Client: The target is ribonuclease H from Planctomycetota: MPKPDFKLFTDGGASPNPGPGGWAFILASADGQMSEHFGGEPDSTNNRMEMTAVIRGFEAALAASEGGKPALELIADSKYVLQGLQDWMPGWKKRGWMKAGKPAKPVLNVDLWKQLDVLSQQLDLTFTWVRGHTGHLGNERCDELVKDGIRSVGGTVASER

My starting antibody Fv is: VH: QVQLVESGPEMRKPGESLKISCKTSGYTSTNFYIAWVRQLPGKGLQWMGIIYPGKSWSRYHPSVQGHVTMSTDSSLTTAYLQWSSLKASDTGIYYCARIEIDDEDEMYIYSWGQGTLVTVSS VL: DIQLTQSPDSLAVSLGERATINCKSSQSLLEGGYIANHLAWYQHKSGQPPKLLFFWVTQRASGVSDRFSGSGSGTDFTLTIDNLQAEDVALYYCQHKYGTRWNFGQGTKLEIK

The predicted pose of the binder on its target:
């Protein structure tokens, strides 16, 4: 199995959803250095915040790399983001960012998908899905940071599990 | 099918308080918003704000921030719009609207109340 | 915040003719994401709540006549009513939503000439 140059843990959410959102990522380099980042947006959705976390994480990994096409493992609990990156985007791009069907509907969050498309072409990606809230340390830490992001923009987040 | 029934017409003098209501009926979920929209004489429709009853969260349009209060009852079936001190310029028709959220997080107005006429004059 | 400006403020059109109502946004709606393509049209008749005509610029709501069409992109949007009929007399509004922030245009009054 190839060793990644980076591992990227991401999480995002909104509470209420739609509404105030938070995003977070943890970037771990192969040499063991780690950094934590989070932010908030006053009007967003769960899916947009998951995507924003990945965008910001990809940007951070590219900024930290020495050039080339760094290997990055994306670790997330968002099937929406992971399936979009792995499975859905080729069809969307072929159709001009329209879903198949009658009537055809626009793909939601196209602005963020276009950013992910550009960034993903600069990375050698592998994808790991984790079940949220199951004790994965990177995911659990991201979840805490997301709650801080949501609160920073006026959202409501329960402290209970 | 969810329906919204607003309270009846109100007449008040400037400086008086008022609380109008918007009651939901029919089968409902807890994942929804209630919006308030008004039409002042000679003006168009104006978005006033939105409340998420399930999390007691609201956001007001800046033009009404601090002048009105949105709230809900404990059963989350009735939304309220309240003034502590009415102005003559508050005269208008006040609609509530139920906003549903679909599986893709798209918000849409599911139904409207019939409107409440509020008249504020000396 | 996105502002919507409609034109004209009012118009009078003969029965059977075409009415055209324009809406201009303060920012382009071509940029994807949460604000893109969330432009709607409403009809508002006295004594009734507003009625949705179109959403996502061009998508007709259920029960809306084929005489109505929505078009536009970027900053410029149009509601067109062909073969105008008496029941079309109303106020018409464009509306944009961005998350929990929703705005209406100032409205256009449509009358029979």
């Amino acid at each position: 199995m190839p060793k990644p140059d980076f591992k990227l843990f991401t999480d995002g959410g909104a509470s209420p959803n739609p509404g105030p959102g938070g995003w977070a990522f943890i970037l771990a380099s192969a040499d063991g250095q780690m950094s934590e980042h989070f932010g908030g947006e006053p009007d967003s959705t769960n899916n947009r915040m998951e995507m924003t976390a990945v965008i910001r994480g990809f940007e951070a990994a590219l900024a930290a790399s020495e050039g080339g096409k760094p290997a990055l493992e994306l670790i997330a609990d968002s099937k929406y983001v992971l399936q979009g990156l792995q499975d859905w985007m080729p069809g969307w791009k072929k159709r001009g960012w329209m879903k198949a069907g009658k009537p055809a509907k626009p793909v939601l969050n196209v602005d963020l998908w276009k950013q992910l498309d550009v960034l993903s072409q600069q990375l050698d990606l592998t994808f790991t899905w984790v079940r949220g809230h199951t004790g994965h340390l990177g995911n659990e830490r991201c979840d805490e940071l997301v709650k801080d992001g949501i609160r920073s923009v006026g959202g409501t987040v329960a402290s209970e599990r | 099918q969810v329906q919204l029934v607003e309270s009846g017409p109100e007449m008040r003098k400037p400086g008086e308080s008022l609380k109008i209501s918007c009651k939901t009926s029919g089968y409902t979920s807890t994942n929804f918003y209630i919006a308030w929209v008004r039409q002042l004489p000679g003006k168009g429709l104006q978005w006033m704000g939105i409340i998420y009853p399930g999390k007691s969260w609201s956001r007001y349009h800046p033009s009404v921030q601090g002048h009105v209060t949105m709230s809900t009852d404990s059963s989350l079936t009735t939304a309220y719009l309240q003034w502590s001190s009415l102005k003559a310029s508050d005269t208008g028709i006040y609609y509530c609207a139920r906003i549903e959220i679909d599986d893709e997080d798209e918000m849409y107005i599911y139904s409207w109340g019939q409107g409440t006429l509020v008249t504020v004059s000396s | 915040d996105i502002q919507l400006t409609q034109s004209p403020d009012s118009l009078a059109v003969s029965l059977g003719e075409r009415a055209t109502i324009n809406c201009k946004s303060s920012q382009s709606l071509l940029e994807g994401g949460y604000i893109a393509n969330h432009l709607a049209w409403y009809q508002h008749k006295s004594g009734q709540p507003p009625k949705l005509l179109f959403f996502w610029v061009t998508q007709r709501a259920s029960g809306v006549s084929d005489r109505f069409s929505g078009s536009g992109s970027g900053t410029d949007f149009t509601l067109t009513i062909d073969n105008l009929q008496a029941e079309d007399v109303a106020l018409y509004y464009c509306q944009h939503k961005y998350g929990t922030r929703w705005n209406f245009g100032q409205g256009t009054k449509l009358e029979i000439k």

Where does it sit?

Consultant: Mainly on the target's S15–P20 loop and P42–R48 stretch, with further contacts around K99 and L108. Numbering is sequential along each chain; antibody residues are marked heavy or light, and unmarked ones are the target's. All structures and binding changes here are computed, with no measurement to confirm them.

Client: What about heavy M107P? The methionine rests against P18.

Consultant: Predicted binding is essentially unchanged, so the starting design remains the current lead. Proline makes no lasting contact and heavy Y33 loses its hold, but new hydrogen bonds from heavy Y52 and heavy D105 may compensate.

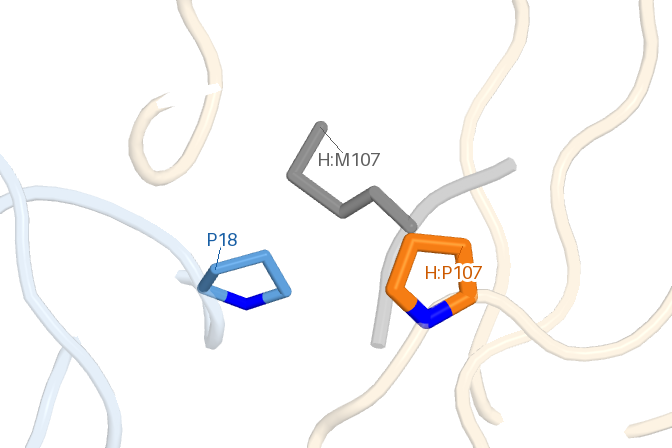
Heavy M107P beside P18, with the old side chain gray, the new one orange and target residues blue. Here and below, any dashes link polar atoms that lie close in one sampled model; some don't hold up in repeat predictions, and the text doesn't count them.

Client: And light T100H? Threonine hydrogen-bonds to D43 through both backbone and side chain.

Consultant: Predicted affinity falls. Histidine reaches P18 and G19 and still bonds to D43, but gives up the backbone hydrogen bond, which may matter more.

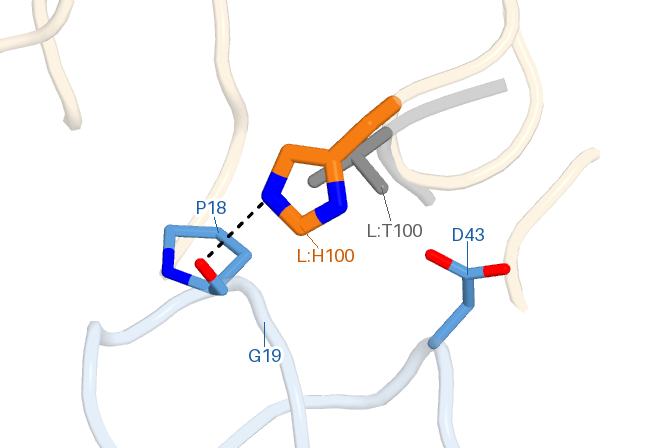
Light T100H with P18, G19 and D43.

Client: Heavy Y33 lies against P16 and hydrogen-bonds to the P18 backbone. What does heavy Y33L do?

Consultant: It is predicted to weaken binding. Leucine, shorter and without a hydroxyl, apparently cannot reach the loop, and heavy K55 also loses contacts there.

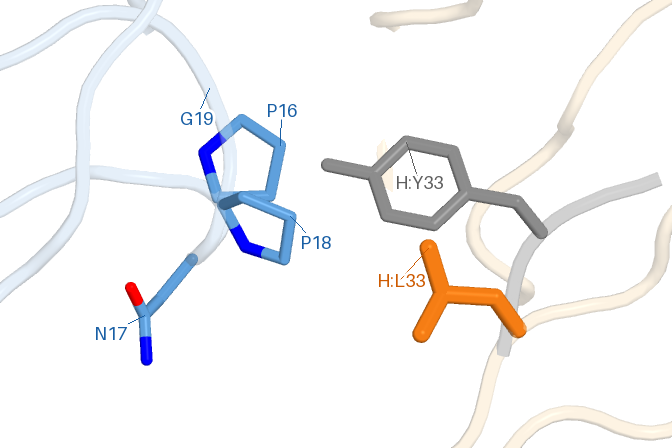
Heavy Y33L beside the target's P16–G19 segment.

Client: How about heavy I101V with light Y98R? The isoleucine contacts P18, while the tyrosine only grazes D43.

Consultant: The pair is predicted to be advantageous and becomes the current lead. Valine keeps the P18 contact, arginine remains peripheral, and heavy Y33 gains a hydrogen bond to the N17 backbone. A smaller residue might let the loop settle closer, though this variant alone cannot separate the swaps.

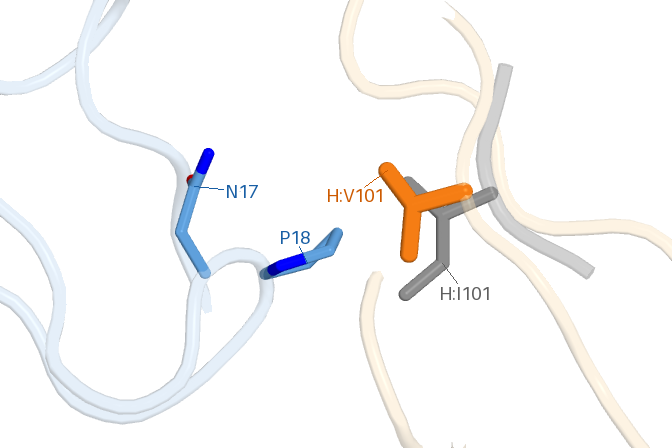
Heavy I101V with N17 and P18.

Client: What happens with light G99N, where glycine hardly meets D43?

Consultant: Predicted affinity rises, and this swap is carried forward. Asparagine nestles against P18, D43 and S44 and hydrogen-bonds to the D43 backbone. It seems to fill unused space between the two target segments, outweighing contacts lost by light Y34.

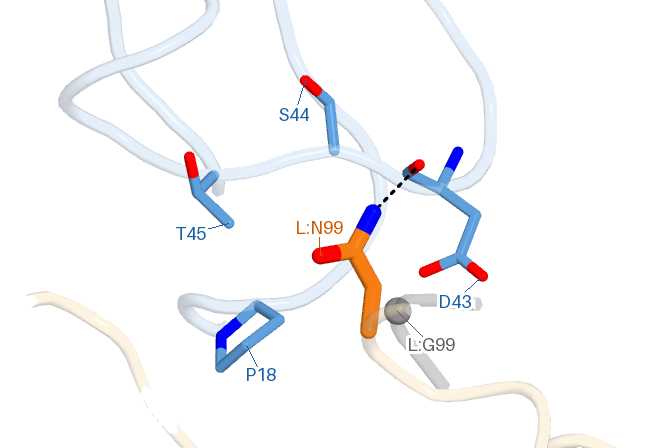
Light G99N among P18, D43, S44 and T45.

Client: Suppose heavy Y33L comes with light I35L? The tyrosine now touches P16 and P18 and bonds to the N17 and P18 backbones; the isoleucine has no stable contact.

Consultant: Predicted binding is reduced. Heavy L33 again misses the loop, while light L35 merely brushes R48. Given the earlier single swap, losing tyrosine is the likelier cause.

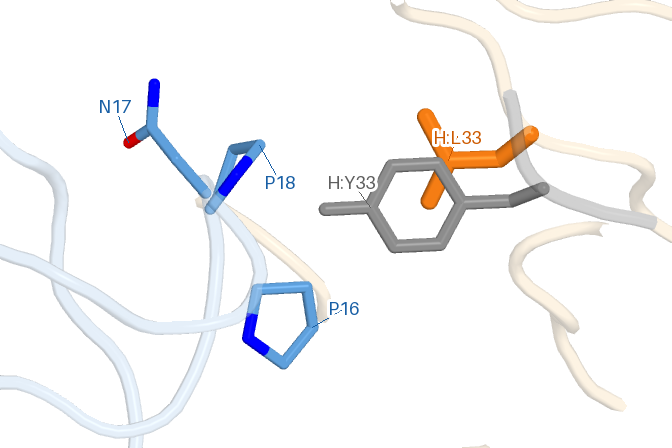
Heavy Y33L with P16, N17 and P18.

Client: And heavy D105E? Aspartate hydrogen-bonds to N17 and N47 and leans on T45.

Consultant: This is predicted to strengthen binding, so it joins the current lead. Glutamate keeps those partners and adds hydrogen bonds to T45 and the N46 backbone. Its extra carbon probably brings the carboxylate closer to the start of the helix, where exposed backbone NH groups welcome negative charge.

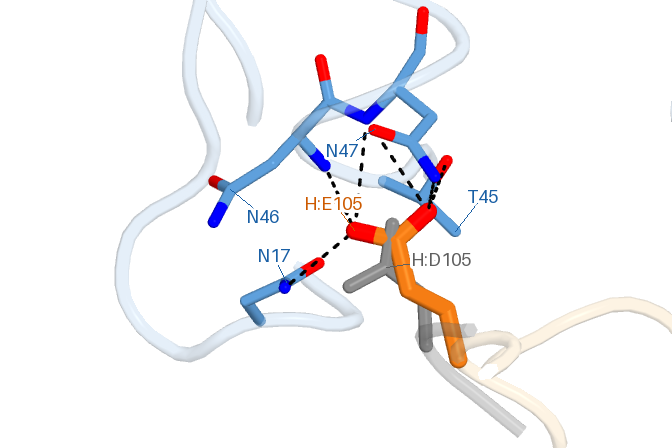
Heavy D105E with N17, T45, N46 and N47.

Client: What about heavy V101M plus light R101K? Valine touches P18; arginine holds D43 through a salt bridge, packing and a backbone hydrogen bond.

Consultant: Predicted affinity decreases sharply. Methionine contacts N17 and P18, but lysine scarcely reaches D43 despite keeping the charge. Either the lost salt bridge or crowding by methionine could contribute.

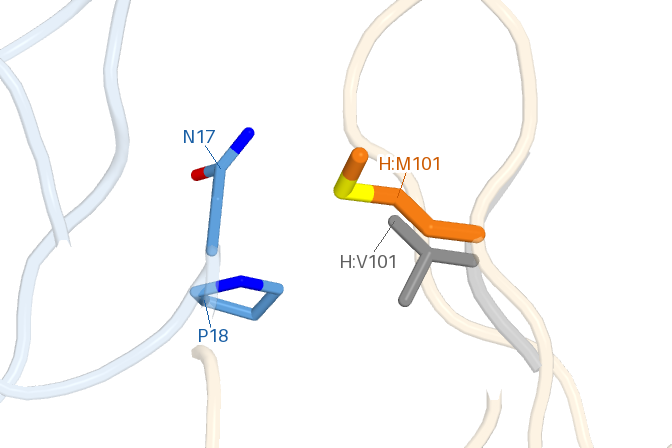
Heavy V101M against N17 and P18.

Client: And light R101M alone, replacing that same partner of D43?

Consultant: It is predicted to be damaging. Uncharged methionine cannot form the salt bridge and makes no persistent contact. Light N99 also loses its hold on P18 and the D43 backbone, suggesting that arginine steadies its own loop.

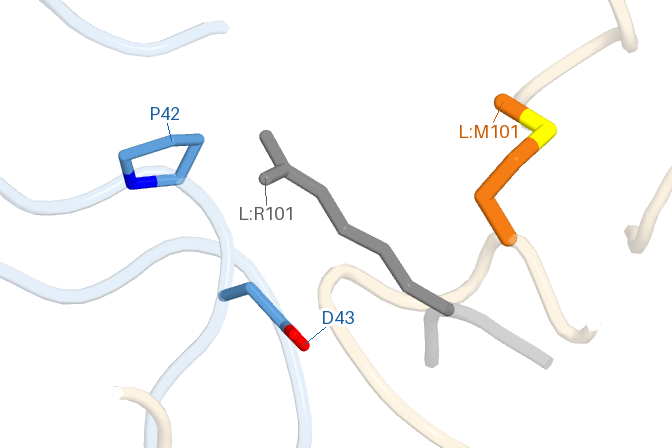
Light R101M near P42 and D43.

Client: How do heavy W57Y and light N99D fare together? Tryptophan covers P16 and P20; asparagine touches P18, S44 and the D43 backbone.

Consultant: Predicted binding is greatly reduced. Tyrosine keeps both proline contacts and adds G19, whereas aspartate puts a negative charge beside D43. Repulsion is a plausible cause, though neither swap appears alone.

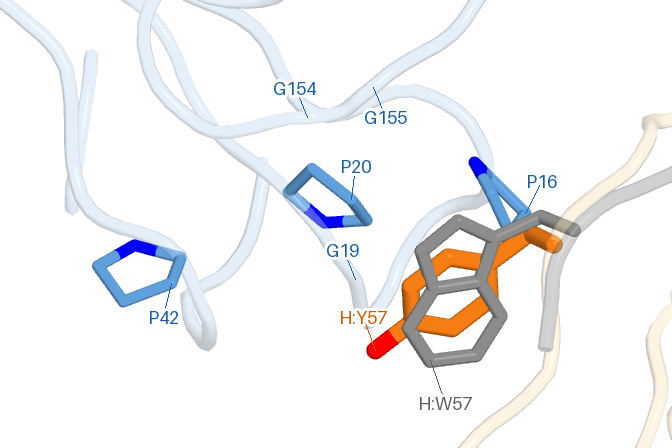
Heavy W57Y with P16, G19, P20, P42, G154 and G155.

Client: What if light R98Y restores the original tyrosine? The arginine only skims D43.

Consultant: The swap is predicted to be tolerated, with about equal binding, and the current lead keeps arginine. Tyrosine just brushes D43 and R48. This hints that heavy I101V supplied the earlier pair's benefit, although the background has since changed.

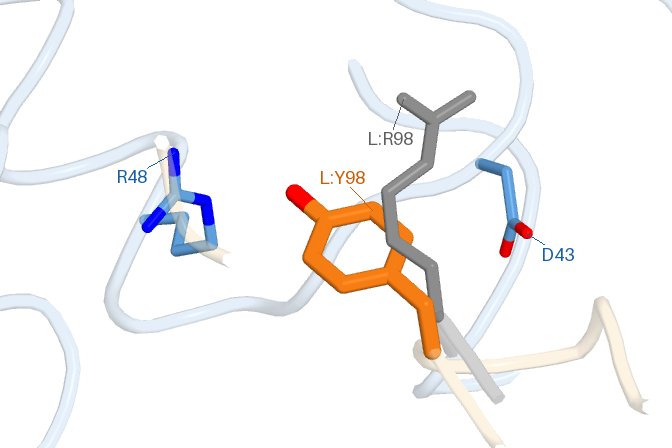
Light R98Y near D43 and R48.

Client: And light T100K? Threonine now touches P18 as well as bonding to D43.

Consultant: Predicted affinity falls steeply. The modelled complex has no reliable arrangement, so contacts cannot explain the result. Lysine may simply be too long for this spot, however attractive its charge looks beside D43.

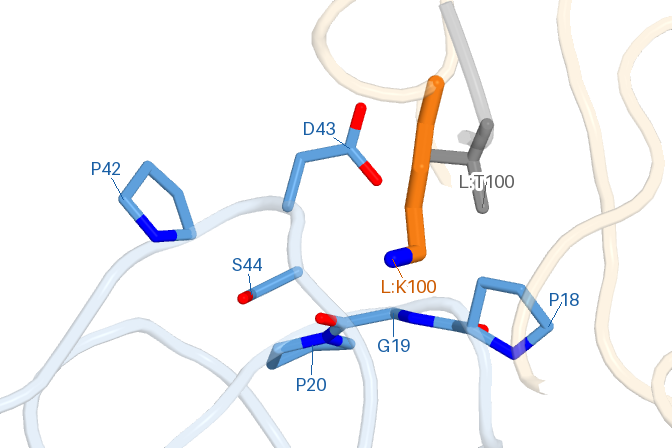
Light T100K laid onto the earlier design's pose, with P18–P20 and P42–S44.

Client: What about light T100L with light R101L? Both original residues hydrogen-bond to D43, and arginine supplies the salt bridge.

Consultant: Together they are predicted to weaken binding. Light L100 only grazes G19 and D43, and light L101 has no lasting contact. Heavy R59 picks up a salt bridge to D43, apparently too little to replace the lost polar network.

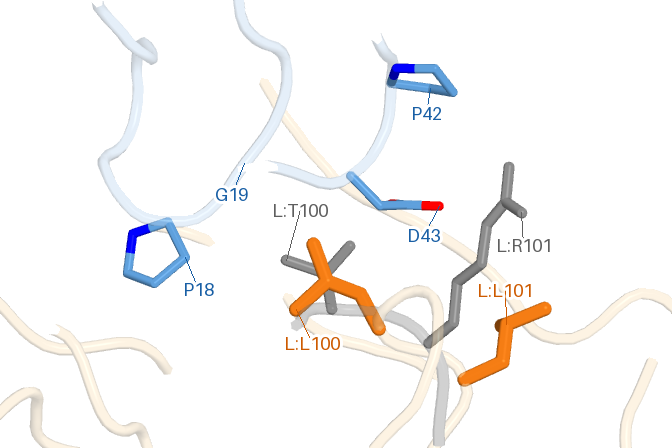
Light T100L and light R101L with P18, G19, P42 and D43.

Client: And heavy Y33H with light R101F? Tyrosine spans P16 to P18, and arginine pairs with D43.

Consultant: Predicted affinity decreases markedly. Histidine keeps the P18 contacts but loses P16 and N17, while phenylalanine hardly reaches D43. Both anchors seem to loosen, and their shares cannot be separated.

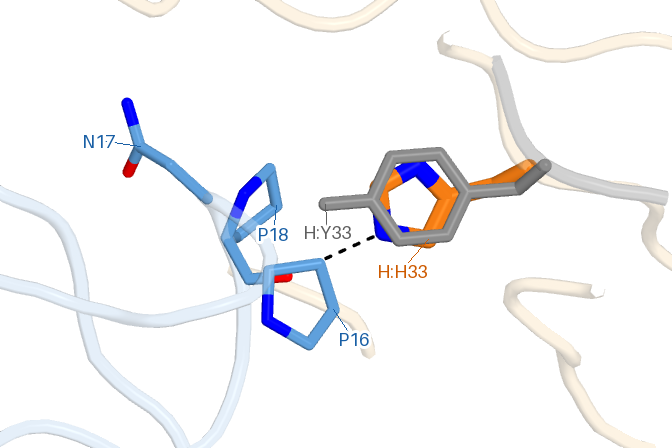
Heavy Y33H beside P16, N17 and P18.

Client: Which design is best overall?

Consultant: The one carrying heavy I101V, heavy D105E, light Y98R and light G99N. Its predicted binding is far better than the start's, and its interface is modelled with confidence. Its sequence is: VH: QVQLVESGPEMRKPGESLKISCKTSGYTSTNFYIAWVRQLPGKGLQWMGIIYPGKSWSRYHPSVQGHVTMSTDSSLTTAYLQWSSLKASDTGIYYCARIEVDDEEEMYIYSWGQGTLVTVSS VL: DIQLTQSPDSLAVSLGERATINCKSSQSLLEGGYIANHLAWYQHKSGQPPKLLFFWVTQRASGVSDRFSGSGSGTDFTLTIDNLQAEDVALYYCQHKRNTRWNFGQGTKLEIK

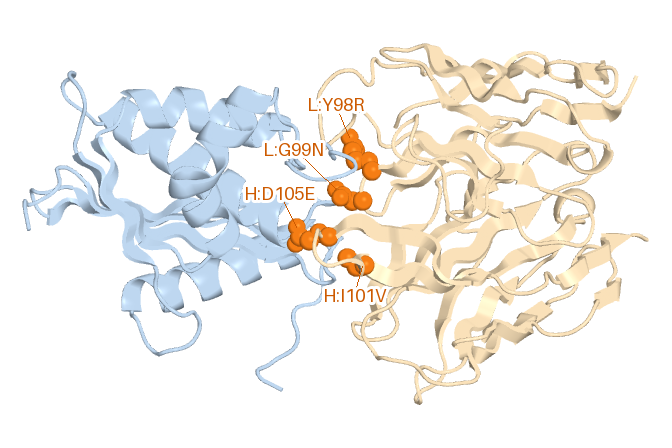
The whole final complex, with the target pale blue, the binder pale orange and side chains that differ from the start as orange spheres.

Client: So what does this target want from a binder?

Consultant: On the proline-rich loop, the predictions favor tyrosine at heavy 33, combining ring packing with backbone hydrogen bonds, and probably a compact hydrophobic residue at heavy 101. Heavy Y52 and heavy W57 add aromatic cover. At the helix beginning near N46, they favor glutamate's reach at heavy 105. Around D43, they favor neutral, polar asparagine at light 99, small threonine at light 100 and arginine at light 101.

Light 98 and heavy 107 look more forgiving. The predictions argue against leucine at heavy 33, larger residues at light 100, replacing light R101 and, more tentatively, placing an acid beside D43.